Minibinder design against a putative hydrolase from Bacteria division CPR2

This site asks a binder to cover exposed hydrophobic side chains, many on β-strands, while accommodating the charged residues and backbone groups among them. The target is a putative hydrolase from Bacteria division CPR2, possibly a single domain of it, and the binder is a helical protein of 67 residues. All structures and changes in binding come from computation on predicted interfaces, not from measurement.

Target sequence: MKFAVATKAVILNPKGEVLILVKSNKDEINPKTADIPGGRLKFSEKIEDCLKREIEEETSIKEINIIAPSKTWSLIKDDMHLVGITFAVTTNTYEVKTSFEHESFSWLSPEEILESNLSDWIKEEVRAALKIASQN

Starting binder: SEEEMSPSDAFRLILEYFMELAERNGNPAYRREAIEIVEELAEQFGGGDYQEEFDAFFDDFLRFFDQ

Backbone model:
Amino acid sequence: MKFAVATKAVILNPKGEVLILVKSNKDEINPKTADIPGGRLKFSEKIEDCLKREIEEETSIKEINIIAPSKTWSLIKDDMHLVGITFAVTTNTYEVKTSFEHESFSWLSPEEILESNLSDWIKEEVRAALKIASQN
Amino acid sequence: SEEEMSPSDAFRLILEYFMELAERNGNPAYRREAIEIVEELAEQFGGGDYQEEFDAFFDDFLRFFDQ
């Protein structure tokens, strides 16, 4: 049985809005799926370096402030156990350029997210990150 | 590309990260959080080989960190 470690980011802009990505959906059975930036560690990669790399790769955002871990999670995907850490992150920019993995993005207020039809896991990630951001 | 690892390597990465945070911030709450995370993961994936390896690694870090 194999494990992998992943990082995810709830990114807040100066207005306190959260970056939500929409996955490309060429072969999916469901339409557009909401997501937040993140991915798995590469060989020998440190956790915070992975976080910064994935954010830059998926959003083109280079300048970030990592506040703290906000939530840990685990899941089984195929034959892989995936263990993850989500971080509360701030940035001073509104500019985003998505990678091929995502077709669009939105900056949404926490209220818009929590009152939306977005997936429960996204709402839980946002709640946890907001708690961390308010404490520091 | 992406790294696949053993359970003990994954637990080590996570524990070492939170212990580094505890030192860097002077905040022992990160140490308690690390313990809780690894205990939750051990419960979810635990039993047998994982438990013994986790116990040994966990005890060593607690002794070192709890001076």
């Amino acid at each position: 049985m194999k494990f992998a470690v992943a990082t995810k980011a709830v990114i807040l802009n100066p207005k306190g809005e959260v970056l939500i990505l929409v996955k490309s959906n060429k072969d999916e059975i469901n339409p557009k799926t909401a997501d937040i930036p993140g991915g798995r560690l590469k060989f020998s990669e440190k956790i915070e370096d992975c976080l910064k790399r994935e954010i830059e790769e998926e959003t083109s955002i280079k300048e970030i402030n990592i506040i703290a871990p906000s939530k840990t999670w685990s899941l089984i995907k195929d034959d892989m156990h995936l263990v993850g850490i989500t971080f509360a992150v701030t940035t001073n920019t509104y500019e985003v350029k998505t990678s091929f993995e995502h077709e669009s993005f939105s900056w949404l207020s926490p209220e818009e997210i929590l009152e939306s039809n977005l997936s429960d896991w996204i709402k839980e990630e946002v709640r946890a990150a907001l708690k961390i951001a308010s404490q520091n | 590309s992406e790294e696949e690892m053993s359970p003990s390597d994954a637990f080590r990465l996570i524990l070492e990260y939170f212990m580094e945070l505890a030192e860097r911030n002077g905040n022992p709450a990160y140490r308690r959080e690390a313990i809780e995370i690894v205990e939750e993961l051990a419960e979810q994936f635990g039993g047998g080989d994982y438990q013994e390896e986790f116990d040994a690694f966990f005890d060593d870090f607690l002794r070192f960190f709890d001076q």

The binder's N-terminal loop runs past target Lys2, Phe3 and Arg40 to Phe43. Helix 1 covers target Ile47, Pro69, Val83, Ile85 and Phe87, and helix 2 passes target Thr72 and Ser74. Each design is built on the incumbent, the best design so far, and compared with it. Substitutions always refer to the binder.

1. E2D, L13V and Q44E alter a loop glutamate salt-bridged to target Arg40, a helix 1 leucine against target Leu41, and a helix 2 glutamine hydrogen-bonded to target Ser74. The design is predicted to bind better and becomes the incumbent. Asp2 makes a backbone-to-backbone hydrogen bond with target Phe43, Val13 meets target Ile47, and Glu44 keeps the serine bond. The loop and helix may sit more comfortably, but the three contributions cannot be separated.

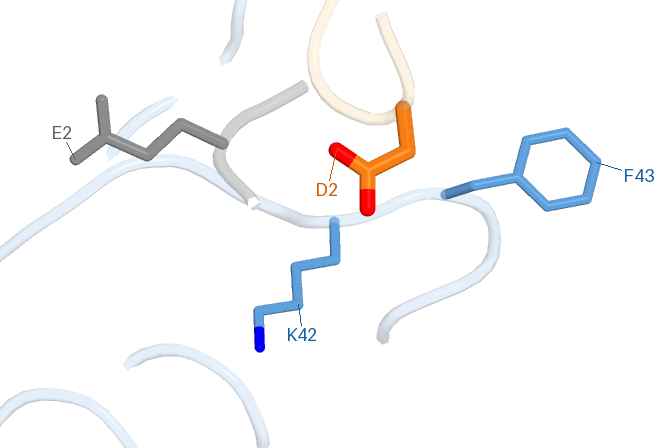
E2D beside target Lys42 and Phe43, with the old binder laid onto the new pose; in close-ups the old side chain is gray, the new one orange and the target blue. Here and below, any dashes link polar atoms that lie close in one sampled model; the text counts only contacts that most of the models share.

2. E3L replaces a loop residue resting on target Arg40, and Y30E a helix 2 tyrosine that grazes target Ala68 and Pro69. Predicted binding is about the same, and the incumbent stays. Leu3 contacts target Lys42 and Phe43 and pairs its backbone with target Leu41, while Asp2 loses its backbone bond and Glu30 finds no lasting partner. Gains and losses may cancel.

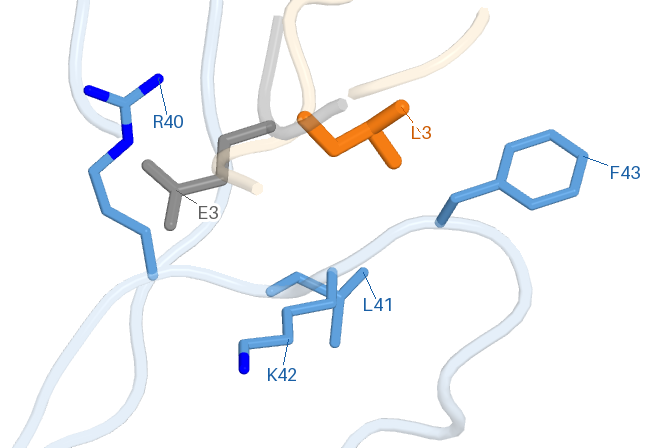
E3L with target Arg40, Leu41, Lys42 and Phe43.

3. P7E, R24M and F45N change Pro7, which lies on target Phe3; Arg24, salt-bridged to target Glu48; and Phe45, against target Phe3, Ser74 and His81. The modelled interaction gets much weaker. Glu7 still reaches the phenylalanine, but Met24 has no stable contact and Asn45 only hydrogen-bonds to target His81. Binder Ala10 and Tyr50 also leave target Phe3, so lost hydrophobic cover and the lost salt bridge are both plausible causes.

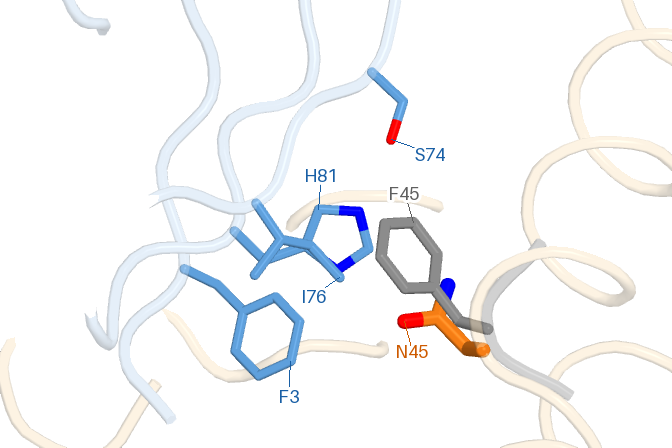
F45N with target Phe3, Ser74, Ile76 and His81.

4. M5Y alters a loop methionine that contacts target Phe3 and Val5 and pairs its backbone with the former. With it come F18N, at a helix 1 ring on target Pro69, Thr72 and Ile85, and L41E, at a helix 2 leucine on target Val83. The design is predicted to bind far worse, and no reliable pose emerges. Putting polar groups against hydrophobic strand residues is probably costly, though tyrosine's bulk could contribute.

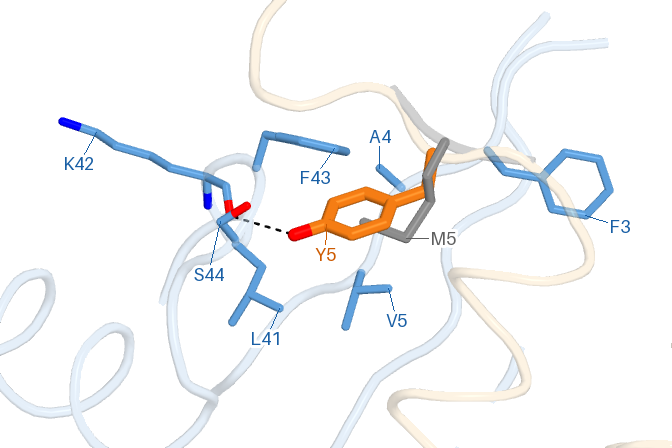
M5Y with target Phe3 to Val5 and Leu41 to Ser44.

5. E4L replaces a loop glutamate that touches target Met80 and forms a salt bridge with target Lys2. Y17H replaces a helix 1 tyrosine that lies against target Ile47, Glu48 and Phe87 and hydrogen-bonds to the glutamate. The modelled interaction weakens sharply. Both new residues keep their neighbours but lose the polar bonds, and binder Phe18 loses target Thr72. Histidine may be too short to do tyrosine's job, although its effect is not isolated.

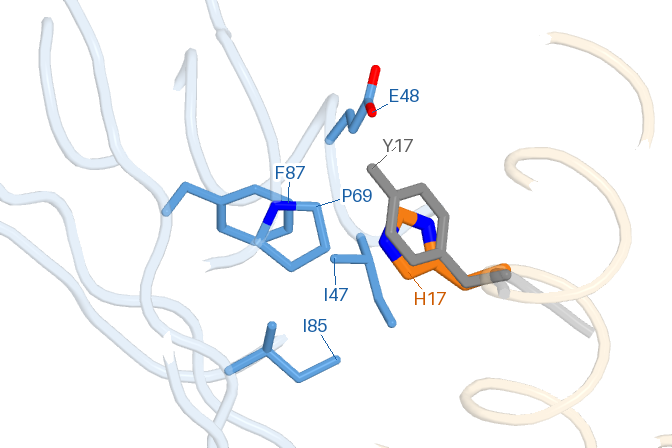
Y17H with target Ile47, Glu48, Pro69, Ile85 and Phe87.

6. E3L, at the residue on target Arg40, is paired with V13L, at the valine on target Ile47. This design is predicted to bind worse. The loop rearranges as in design 2, and Leu13 returns to target Leu41. Since that earlier design tolerated E3L, the likelier cost is leucine at position 13, where valine may fit better.

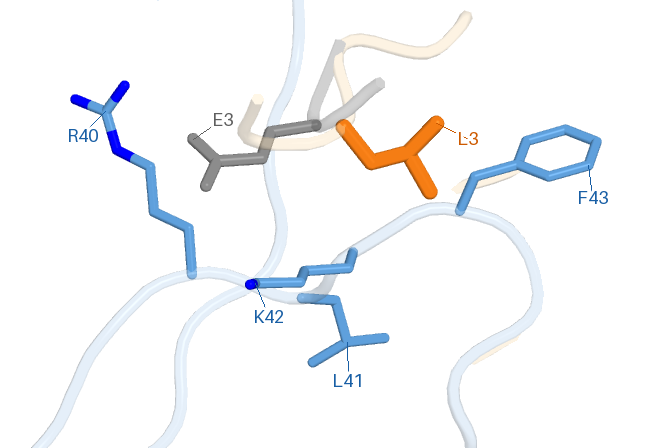
E3L with target Arg40 to Phe43.

7. E4R and R24P replace the binder's partners in the salt bridges to target Lys2 and Glu48, respectively. The modelled interaction gets weaker. Arg4 still touches target Lys2 and Met80 but brings like charges together, and Pro24 holds no contact. Proline also lacks the backbone NH that a helix uses, so either substitution could be responsible.

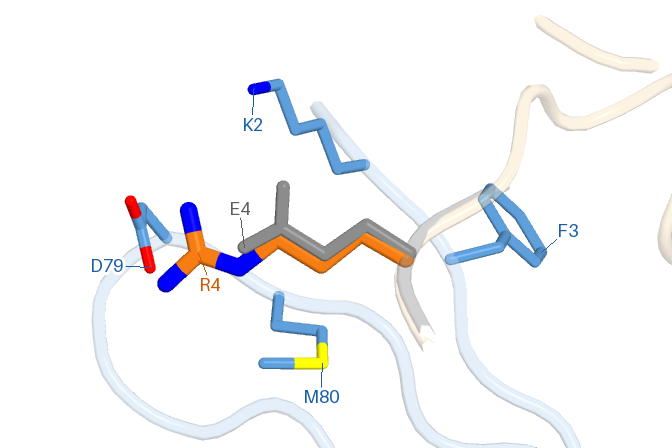
E4R with target Lys2, Phe3, Asp79 and Met80.

8. D2T changes the residue whose backbone bonds to target Phe43, and Y50E a loop tyrosine on target Met1 and Phe3. Predicted binding is essentially unchanged, so neither is kept. Thr2 retains the bond, which needs no particular side chain. Glu50 only brushes the tyrosine's partners, suggesting that this packing adds little.

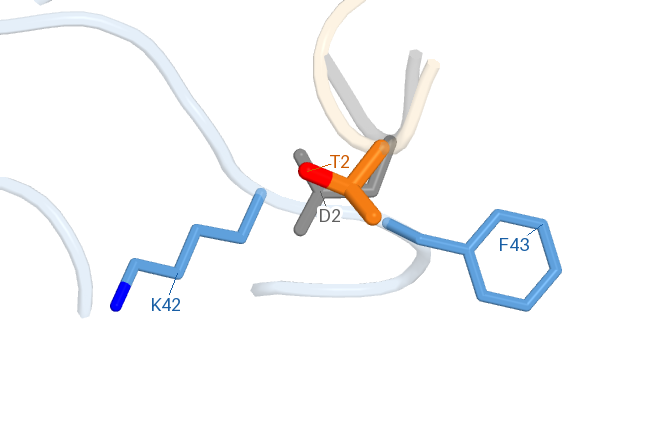
D2T with target Lys42 and Phe43.

9. P7A replaces the helix 1 proline on target Phe3, and E36A a helix 2 glutamate with no persistent target contact. The modelled interaction holds about level, and the incumbent stays. Ala7 still meets the ring and Ala36 remains out of contact. A methyl group appears sufficient at position 7.

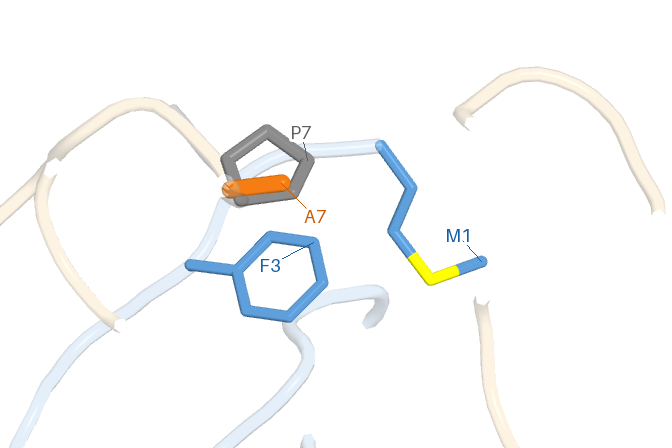
P7A with target Met1 and Phe3.

10. E3H, M5I and E44L alter the residues contacting target Arg40, target Phe3 and Val5, and target Ser74, respectively. The design is predicted to bind worse. His3 touches target Arg40 and Lys42 and bonds to the backbone of target Leu41. Ile5 keeps its backbone bond but no longer packs against target Phe3, and Leu44 cannot hydrogen-bond to the serine. Binder Glu4 loses its salt bridge and Ala10 its contact, so branched isoleucine may be unsettling the loop.

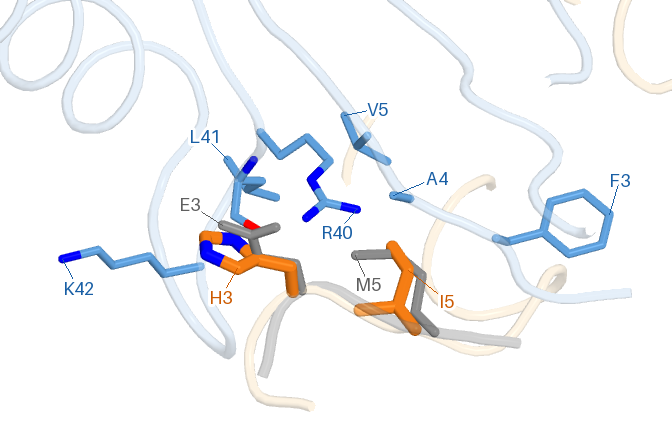
E3H and M5I with target Phe3 to Val5 and Arg40 to Lys42.

11. V13Y, I14P and L21E change three helix 1 residues that lie on target Ile47, Val83 and Pro69, respectively. Predicted binding is far worse, and the binder cannot be placed with confidence. A bulky ring, a mid-helix proline and a charge on a hydrophobic face could each disrupt the fit.

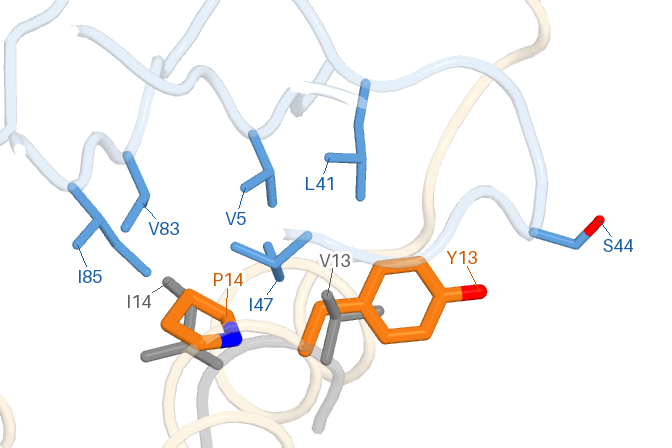
I14P and V13Y with target Val5, Leu41, Ser44, Ile47, Val83 and Ile85.

12. E3L and V13A, at the contacts with target Arg40 and Ile47, accompany I37Q, at a helix 2 isoleucine on target Thr72. The modelled interaction gets weaker. Leu3 touches target Arg40 and Lys42, and Gln37 hydrogen-bonds to target Ser70 and Thr72, but Ala13 scarcely reaches target Leu41 and Ile47. Alanine may be too small, and binder Leu41 and Phe45 each lose a contact as well.

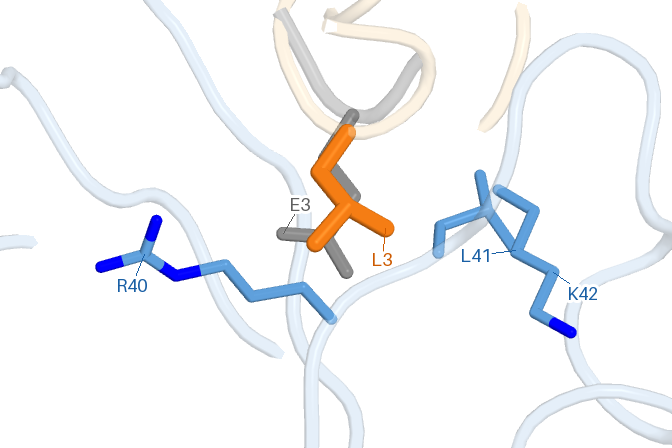
E3L with target Arg40, Leu41 and Lys42.

13. S6T changes a loop serine that grazes target Phe3, and L21F the helix 1 leucine on target Pro69. The design is predicted to bind better and takes over as incumbent. Thr6 remains marginal, whereas Phe21 spans target Ala68 and Pro69. Binder Tyr30 gains contact with target Ala68 and a hydrogen bond to target Asn136, and Glu33 forms a salt bridge with target Lys131. The larger ring is the likelier contributor, perhaps by reseating helix 2.

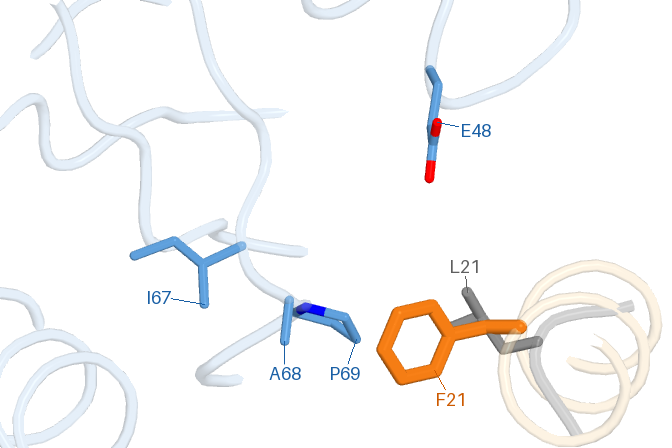
L21F with target Glu48, Ile67, Ala68 and Pro69.

14. E4G removes the side chain touching target Lys2 and Met80, and A10D replaces a helix 1 alanine against target Phe3. The modelled interaction becomes much weaker, with no dependable pose. Aspartate probably forces a charge against the ring, and glycine may loosen the loop.

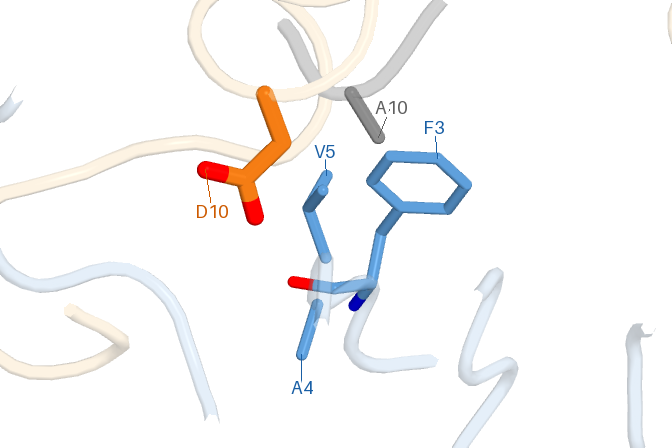
A10D with target Phe3, Ala4 and Val5.

15. D2L and E4Y alter the loop residues at target Phe43 and at target Lys2 and Met80. I37Q replaces the isoleucine now touching target Pro69, Ser70 and Thr72. Predicted binding stays about the same, and none is adopted. Leu2 loses contact, Tyr4 keeps both neighbours, and Gln37 makes several hydrogen bonds with target Thr72. These may offset the loss of the loop's backbone bond and of binder Tyr30's bond to target Asn136.

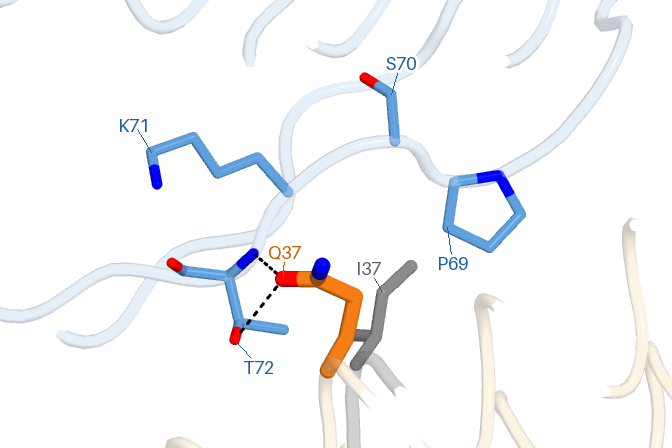
I37Q with target Pro69, Ser70, Lys71 and Thr72.

16. Y30H replaces the tyrosine that lies on target Ile67 and Ala68 and bonds to target Asn136, while I37Q again changes the residue at target Pro69, Ser70 and Thr72. The modelled interaction gets stronger, making this the incumbent. His30 nestles among target Ala68, Ile132, Gln135 and Asn136 and hydrogen-bonds to the Ile132 backbone. Gln37 bonds to target Thr72, and binder Asn27 to the backbone of target Gln135. The smaller ring may let the binder approach the target's last helix, though neither substitution is tested alone.

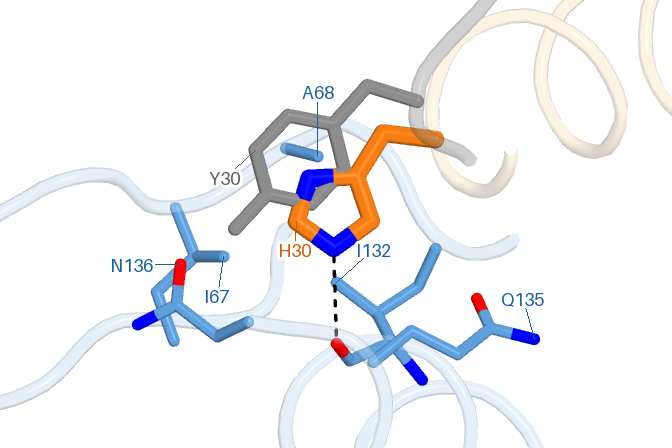
Y30H with target Ile67, Ala68, Ile132, Gln135 and Asn136.

17. E3D, E4I and P7A change Glu3, now without a stable contact; Glu4, now only brushing target Lys2; and Pro7, on target Phe3. The design is predicted to bind better, and all three are kept. Asp3 forms a salt bridge with target Arg40, Ile4 packs against target Lys2, and Ala7 stays on the ring. Design 9 suggests that P7A matters little, so the two loop substitutions probably supply the gain.

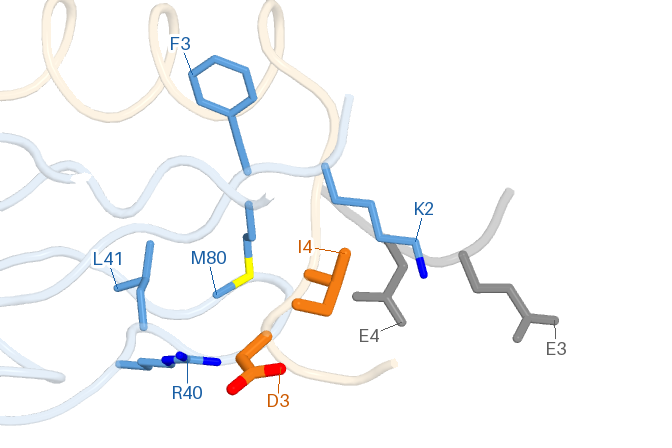
E3D and E4I with target Lys2, Phe3, Arg40, Leu41 and Met80, with the old binder laid onto the new pose.

Design 17 is the best overall. It has a confidently modelled interface and is predicted to bind far better than the start, carrying E2D, E3D, E4I, S6T, P7A, L13V, L21F, Y30H, I37Q and Q44E.

Final binder: SDDIMTASDAFRVILEYFMEFAERNGNPAHRREAIEQVEELAEEFGGGDYQEEFDAFFDDFLRFFDQ

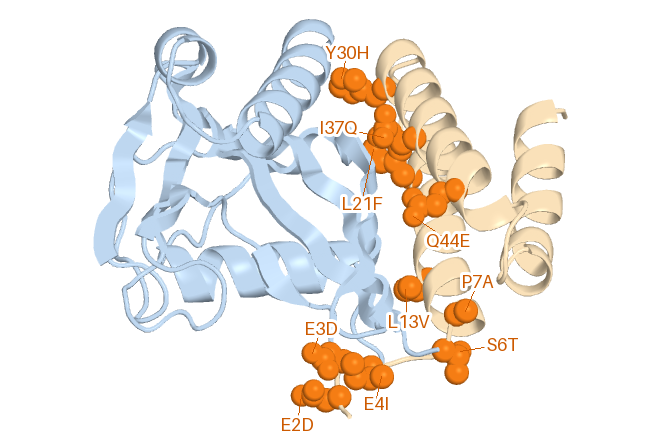
The final complex, with the target pale blue, the binder pale orange and side chains that differ from the start as orange spheres.

The predictions favor a hydrophobic centre with matched polar groups around it, although most positions were changed only in combination. Binder Met5, Ala7, Ala10 and Phe45 cover target Phe3, while Ile14 and Phe18 cover the strand face around target Ile85. Position 13 seems to suit valine better than leucine or alanine, and position 21 an aromatic ring over target Ala68 and Pro69.

At the edges, the predictions favor binder Tyr17 and Arg24 at target Glu48, acidic residues at 3 and 33 for target Arg40 and Lys131, and hydrogen-bonding side chains at 30, 37 and 44. Positions 2, 4, 36 and 50 look more permissive. They disfavor designs that put charged or small polar residues into the hydrophobic centre, place proline inside helix 1, or give up the bonds to target Glu48.